Client: The target is an IrrE N-terminal-like domain-containing protein from Bacillota.

Target sequence: MKAKDIKKLAEDLRKNYNTRNPFELAEKYGIRVVVSKMLPIDRKAYTIRSDNYPTIIIINGRYEHKSQLVLCAHELGHALLHSDDINNFAVTSKNAFKNVEYEANLFAVSLLFNESDFNMKVLNMSNYLLKQVLDYNIAVEE

Starting nanobody, numbered sequentially: QVQLQESGGGLVQAGGSLRLSCAASGNKHVLDHAGWYRQAPGKEREFVAAIFRGSKTDYADSVKGRFTISRDNAKNTVYLQMNSLKPEDTAVYYCASFFTDYWGQGTQVTVSS

The predicted pose of the binder on its target:
């Protein structure tokens, strides 16, 4: 899927469902989202796919609610774009792993932010920059 | 009311094996997303392993290749198979439900050198 198609998907979801809330969008796609405070701090979120069960997103509830929105948007990107086995587990190819995370980060940024919030086009952002935009909005709840 | 009961702890020599069990009472979905944690004296509780719906698993780096988490849905029970045990594995092991955010009471594991 081309980067421009991913950005368009995120923008179309906002328009079609009149929301940018990834929890609400997940519900529209039959994706169950579970928030748990039991997860360790270094496990931010999971997307769980299996042959016999609906897709599940698990969000670490130890992060602030604003951060949970960011985490959920990233995982929703995985759920909608990455139909095979790629959850929180390592991909065997370094380049394949990079592309998967780039696509999820691009989806999340395109969903959560207006392009006018930036001094550059979102499609010109590297994965590093996309990740930094998201990471600035992730904090552990005290 | 959800209750989690750990069992299977004990004293074992280094290099040995133990199998921990976590039985849940009540709702059969309590263990759909479950895990094991451990706490050694004077240390913070640490993550050991997790199992999710569809039998997807995650492990702490310190136990990968030695420990295996599994679930028997018919018995509403989650297991932790611990092989190649080391003295640093000595701790109280707790079962956790990510669905309900409950802990079990814990079971002591002691690995002697």
């Amino acid at each position: 899927m081309k980067a421009k198609d991913i950005k368009k998907l995120a923008e179309d979801l906002r328009k079609n469902y009149n929301t940018r809330n990834p929890f609400e969008l997940a519900e529209k796609y039959g994706i169950r989202v579970v928030v748990s405070k039991m997860l360790p701090i270094d496990r931010k979120a999971y997307t769980i796919r299996s042959d016999n069960y609906p897709t599940i997103i698990i969000i670490n509830g130890r992060y602030e609610h604003k951060s949970q929105l960011v985490l959920c948007a990233h995982e929703l990107g995985h759920a909608l774009l990455h139909s095979d086995d790629i959850n929180n587990f390592a991909v065997t190819s370094k380049n394949a792993f990079k592309n998967v995370e780039y696509e999820a980060n691009l989806f999340a940024v395109s969903l959560l932010f207006n392009e006018s919030d930036f001094n550059m086009k979102v499609l010109n952002m590297s994965n590093y920059l996309l990740k930094q935009v998201l990471d600035y909005n992730i904090a552990v709840e005290e | 009311q959800v209750q989690l009961q750990e069992s299977g702890g004990g004293l074992v020599q280094a290099g040995g094996s133990l199998r921990l069990s976590c039985a849940a009472s009540g709702n059969k979905h309590v263990l759909d997303h479950a895990g094991w944690y451990r706490q050694a004296p004077g240390k913070e509780r640490e993550f050991v392993a997790a199992i999710f719906r569809g039998s997807k698993t995650d492990y702490a780096d310190s136990v990968k290749g030695r420990f295996t988490i599994s679930r028997d849905n018919a018995k509403n029970t989650v297991y932790l198979q611990m092989n190649s045990l080391k003295p640093e594995d000595t701790a109280v092991y707790y079962c956790a439900s990510f669905f309900t955010d409950y802990w079990g009471q814990g079971t002591q594991v002691t690995v002697s050198s």

Consultant: All the structures and binding effects discussed here come from computation, not from measurement at the bench.

Client: What does D58P in the binder's CDR2 do?

Consultant: The variant is predicted to bind far more weakly. Binder D58 forms a salt bridge with target R43 and a hydrogen bond to target Y46, and lies against both. Proline can supply neither bond and also constrains the backbone, which may explain why no reliable pose emerges. The starting sequence remains the working design.

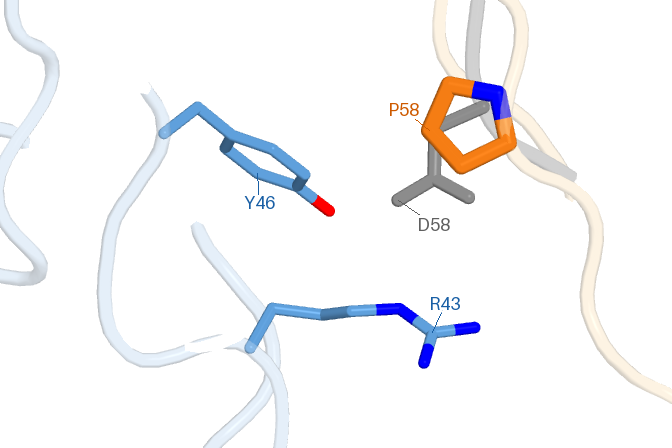
D58P beside target R43 and Y46, with the old side chain gray, the new one orange and target residues blue. These views use one predicted model apiece and draw its polar contacts as dashes; the discussion ignores those that don't recur across predictions.

Client: What about F99L in CDR3?

Consultant: That gives a better predicted binder, and it becomes the working design. The phenylalanine only grazes target R32, whereas leucine settles against V34 on a target strand. Binder F47 also gains contact with target R43, and binder D101 with target K37. The smaller, more flexible side chain may fit this nonpolar spot more comfortably.

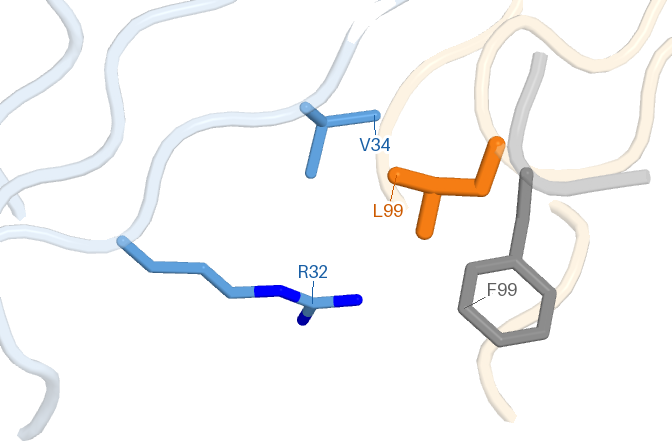
F99L with target R32 and V34.

Client: Next are F52W and R53S in CDR2, with L99F and Y102K in CDR3.

Consultant: Together they are predicted to bind worse, so none is kept. Tryptophan retains binder F52's contacts with target Y46, I48 and I58 and reaches L39 too. Serine still touches target Y53 but loses the arginine's contact with target S50. The restored phenylalanine only skims target R32 and V34, and binder position 102 hardly meets target M38 either way. Undoing F99L plausibly contributes, though the effects cannot be separated.

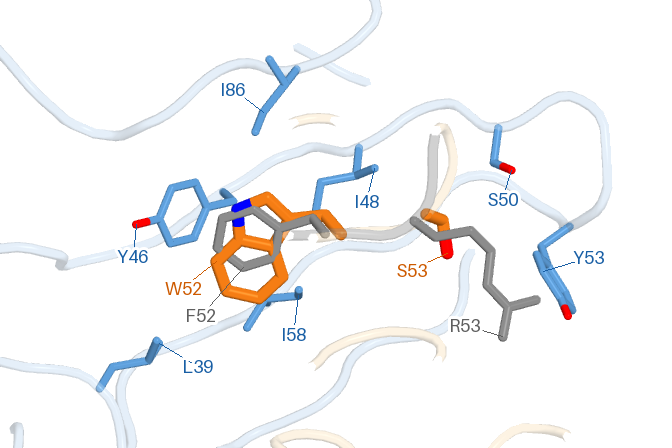
F52W and R53S among target L39, Y46, I48, S50, Y53 and I58.

Client: How does F52L fare together with D58N?

Consultant: It is a much poorer predicted binder, with no dependable pose, and is dropped. Leucine offers less surface than binder F52 to the hydrophobic patch of target Y46, I48 and I58. Asparagine resembles aspartate in shape but lacks the charge to pair with target R43. Either loss could matter.

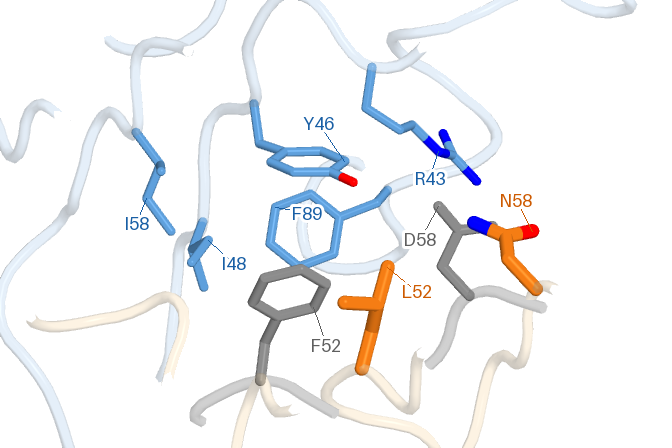
F52L and D58N near target R43, Y46, I48, I58 and F89.

Client: And D58W alone?

Consultant: Predicted binding is far weaker, and the model finds no convincing placement. Tryptophan puts a bulky, neutral ring where a small carboxylate engages target R43 and Y46. Extra surface apparently cannot stand in for those polar bonds, so the aspartate stays.

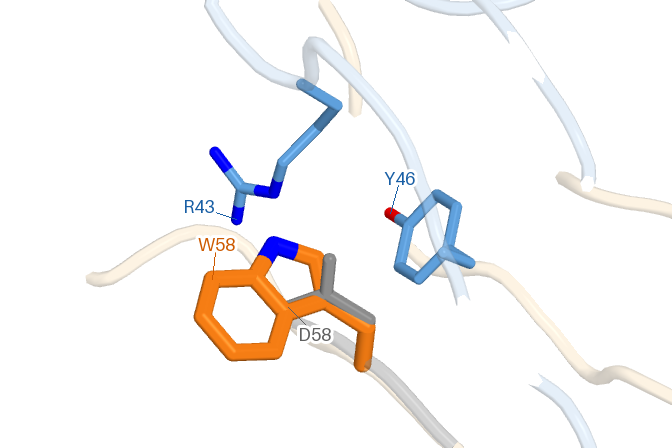
D58W laid onto the earlier design's pose, with target R43 and Y46.

Client: Suppose F52S, G54R and D58E in CDR2 are combined with D101V in CDR3.

Consultant: This variant is predicted to bind much worse and is set aside. Its pose is uncertain, so only the old contacts guide us. Serine removes the ring from the target's hydrophobic patch, and arginine adds bulk where glycine just brushes target S50. Glutamate keeps the charge facing target R43 but lengthens its reach. Valine cannot reproduce binder D101's side-chain hydrogen bonding at target S36 and the K37 backbone. No single cause can be picked out.

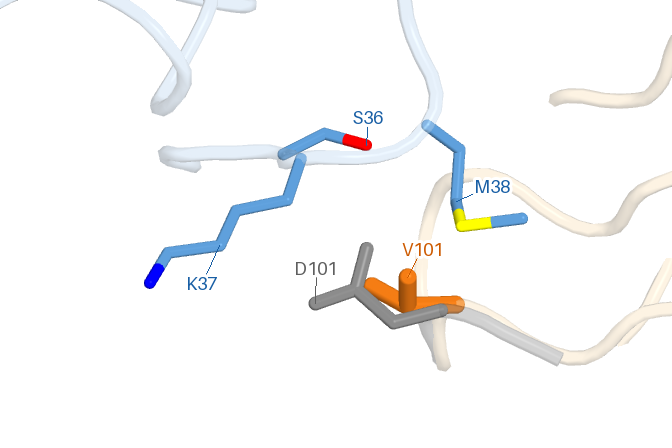
D101V laid onto the earlier design's pose, with target S36, K37 and M38.

Client: What happens with D58N and Y59F in CDR2, plus A96P and F98H in CDR3?

Consultant: The result is a far poorer predicted binder, without a trustworthy pose, and the working design stands. The charge opposite target R43 is gone again. Binder Y59 bonds to that arginine through its backbone, which phenylalanine could in principle still do. Proline may distort CDR3 where alanine lightly touches target M38, and histidine is more polar than binder F98, which rests on target M38 and L39. These remain possibilities only.

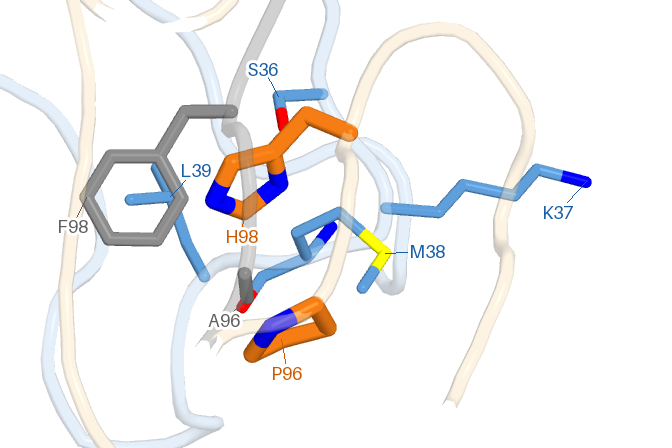
F98H and A96P laid onto the earlier design's pose, with target S36, K37, M38 and L39.

Client: How about F52E with K56I, both in CDR2?

Consultant: The pair is predicted to bind far more weakly and is not kept. No clear pose forms, even with binder D58 intact. Glutamate would bring a charge onto target Y46, I48 and I58, a likely costly burial. Isoleucine also replaces a lysine that lies on target I48 and hydrogen-bonds to the backbone of target T47, so the blame may be shared.

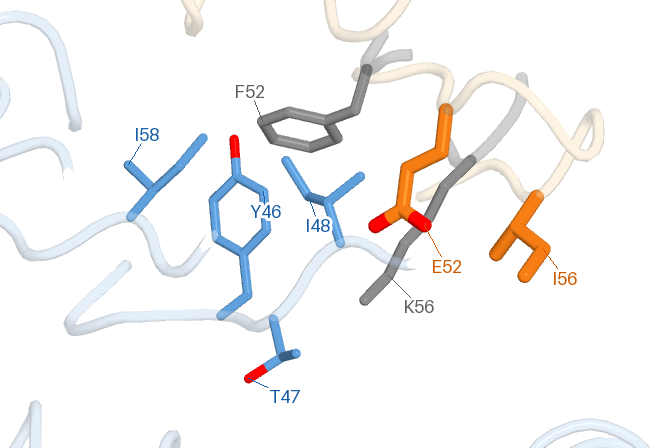
F52E and K56I with target Y46, T47, I48 and I58.

Client: Take R53Y, K56F and D58Q in CDR2, along with F98T.

Consultant: That set is predicted to bind much worse, with no settled pose, and is discarded. Aromatic rings replace the flexible, charged side chains that meet target S50, Y53, T47 and I48. Glutamine gives up the salt bridge to target R43, and threonine offers target M38 and L39 less surface than phenylalanine. Several parts of the interface change at once, so their shares are unknown.

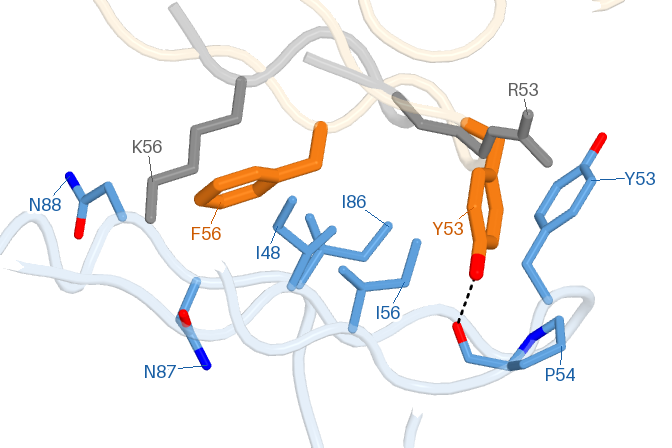
R53Y and K56F near target I48, Y53, P54, I56, I86, N87 and N88.

Client: What comes of H33L in CDR1 together with D58Q?

Consultant: Predicted binding is much weaker, so neither is adopted. Leucine touches target I56 and I58 just as histidine does. Glutamine hydrogen-bonds to target R43 and Y46, but the salt bridge disappears, as do the backbone hydrogen bonds from binder Y59 to target R43 and from binder F98 to target S36. The contacts point toward the lost charge, without isolating it.

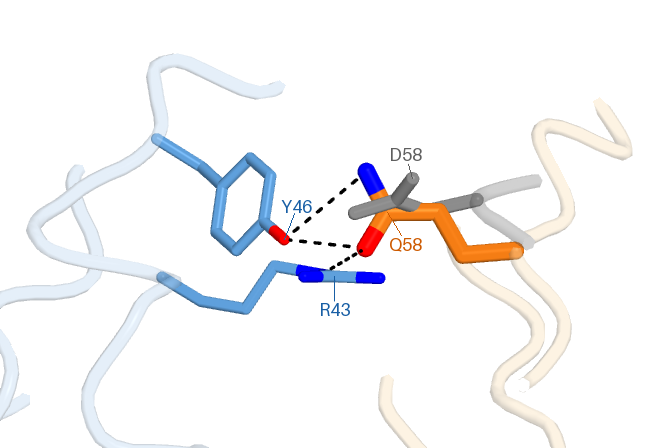
D58Q with target R43 and Y46.

Client: And H33L paired with R53V?

Consultant: This variant is predicted to bind more tightly, and both substitutions enter the working design. Leucine now lies on target V34 and I58, where histidine meets target I56 and I58. Valine keeps contact with target Y53, trading S50 for I56, and binder D101 fits closer against target S36. Nonpolar side chains plausibly suit this largely hydrophobic face, though the credit belongs to the pair.

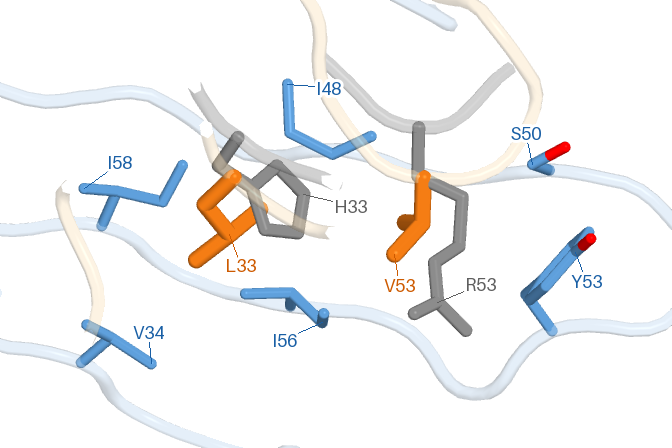
R53V and H33L among target V34, I48, S50, Y53, I56 and I58.

Client: What does D58N do by itself?

Consultant: It makes a far poorer predicted binder, so aspartate is retained. Asparagine still lies against target Y46 and hydrogen-bonds to it and to target R43, but the salt bridge and a contact with target F89 are lost. Since the side chains are nearly the same size, this is the clearest sign that the negative charge itself matters.

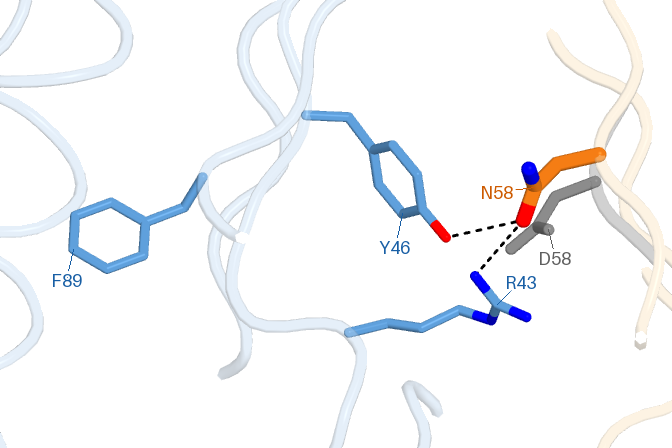
D58N with target R43, Y46 and F89.

Client: What about G54K in CDR2 with L99G in CDR3?

Consultant: The variant is predicted to bind worse and is left behind. Lysine adds a hydrogen bond to the backbone of target D51, where glycine only grazes target S50 and Y53. Meanwhile, removing the leucine leaves target V34 scarcely touched, and binder D101 loses its close fit against target S36. The new bond may not make up for lost packing and a floppier CDR3.

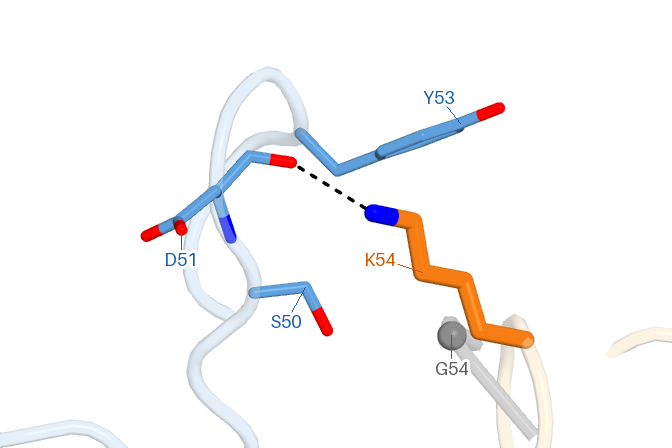
G54K with target S50, D51 and Y53.

Client: Consider K28R in CDR1, Y59I in CDR2, and F98Y and T100N in CDR3.

Consultant: These yield a better predicted binder, and all four join the working design. Binder positions 28 and 100 make no lasting target contact before or after. Isoleucine loses the backbone hydrogen bond to target R43. The new tyrosine covers target S36, M38 and L39 as phenylalanine does, but without the backbone bond to S36, and binder L99 eases off target V34. The contacts do not explain the gain.

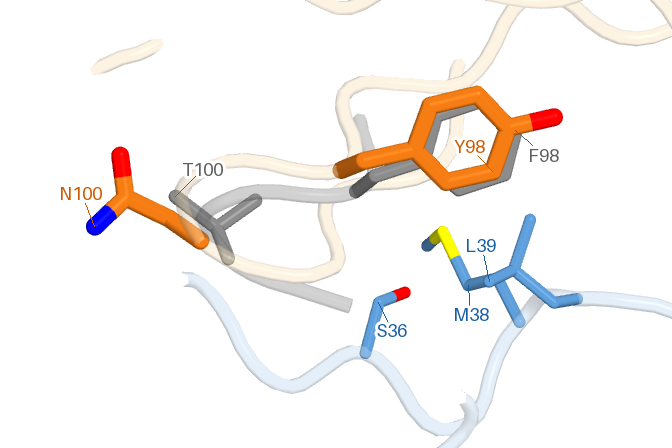
F98Y and T100N with target S36, M38 and L39.

Client: How does D58Q go with D101L?

Consultant: It is predicted to bind far worse, has no credible pose, and is not carried forward. Both substitutions remove a carboxylate. Binder D58 pairs with target R43, while binder D101 hydrogen-bonds to target S36 and the K37 backbone and rests on M38. Leucine might suit the methionine, but its side chain cannot make those bonds. With D58 also changed, the cost of D101L is unclear.

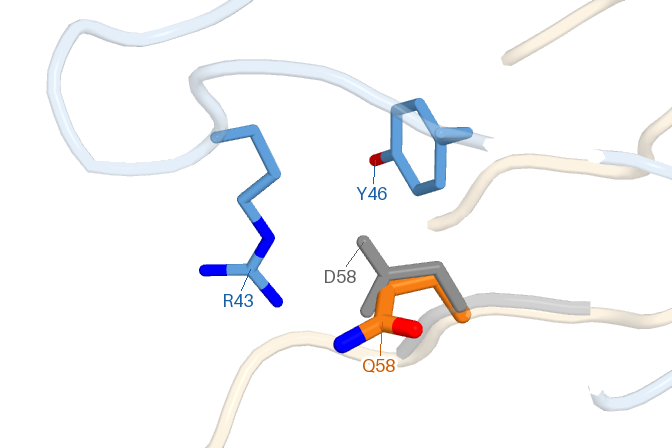
D58Q laid onto the earlier design's pose, with target R43 and Y46.

Client: And D32W in CDR1 with I59N in CDR2?

Consultant: Predicted binding is about the same, so the working design is unchanged. Tryptophan reaches target Y53 and P54, where aspartate has no stable contact. Asparagine restores the backbone hydrogen bond to target R43, and binder N73 gains a bond to target Y53. More contacts bring no evident benefit here, and the model does not show why.

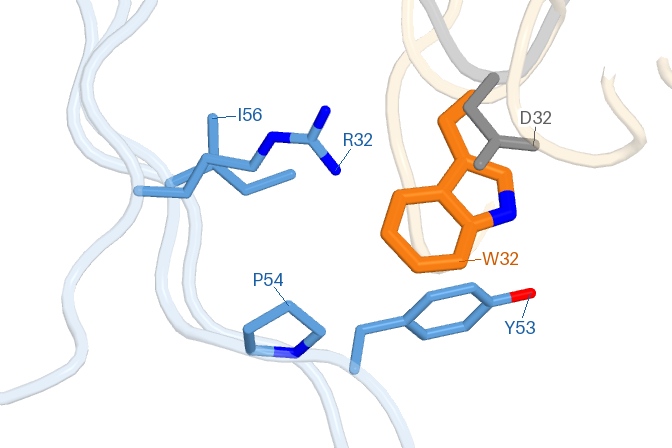
D32W with target R32, Y53, P54 and I56.

Client: What does L33K do?

Consultant: That variant is predicted to bind much more weakly and is rejected. Leucine sits on target V34, I56 and I58. Lysine still touches V34 and I58, but loses I56 and brings its positive charge close to target R32. Repulsion, along with a charge on a hydrophobic surface, probably accounts for the drop.

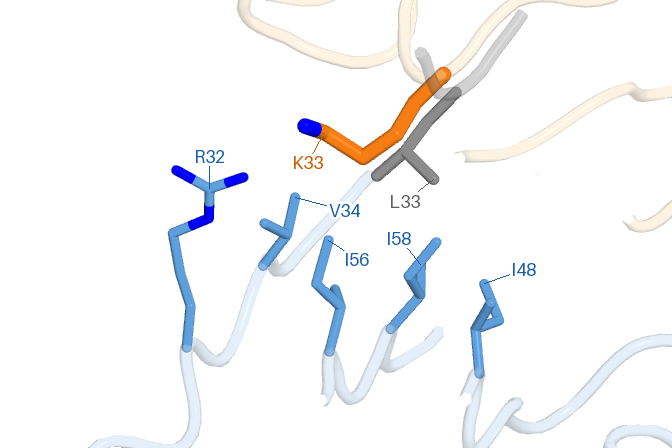
L33K among target R32, V34, I48, I56 and I58.

Client: Which design is best overall?

Consultant: The one carrying K28R, H33L, R53V, Y59I, F98Y, F99L and T100N. It is predicted to bind far better than the start, with a confidently modelled interface.

Final sequence: QVQLQESGGGLVQAGGSLRLSCAASGNRHVLDLAGWYRQAPGKEREFVAAIFVGSKTDIADSVKGRFTISRDNAKNTVYLQMNSLKPEDTAVYYCASYLNDYWGQGTQVTVSS

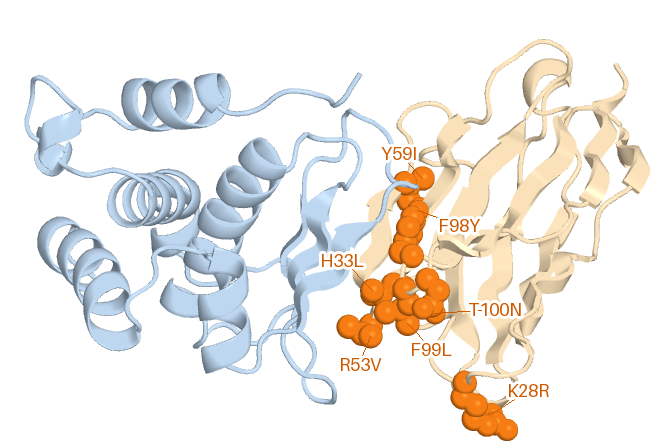
The final complex, with the target pale blue, the binder pale orange and side chains that differ from the start as orange spheres.

Client: So what does this target want from a binder?

Consultant: Above all, the predictions favor aspartate at binder position 58, facing target R43 and Y46. Every variant replacing it fares far worse, including the one with glutamate among other substitutions.

They also favor nonpolar cover for the target's strands: binder F52 on target Y46, I48 and I58, binder L33 on target V34, I56 and I58, and binder V53 on target Y53 and I56. Leucine is preferred to phenylalanine at binder position 99, near target V34.

Along the target's S36 to P40 stretch, the favored design keeps an aromatic ring at binder position 98 and a hydrogen-bonding aspartate at 101, though neither is varied alone. Binder A96 and framework Y37, F47 and W103 complete that contact.

The predictions argue against neutralizing binder D58, placing a positive charge near target R32, and probably putting small or charged residues at binder position 52. Added contacts around target D51, Y53 and P54 do not by themselves promise tighter predicted binding.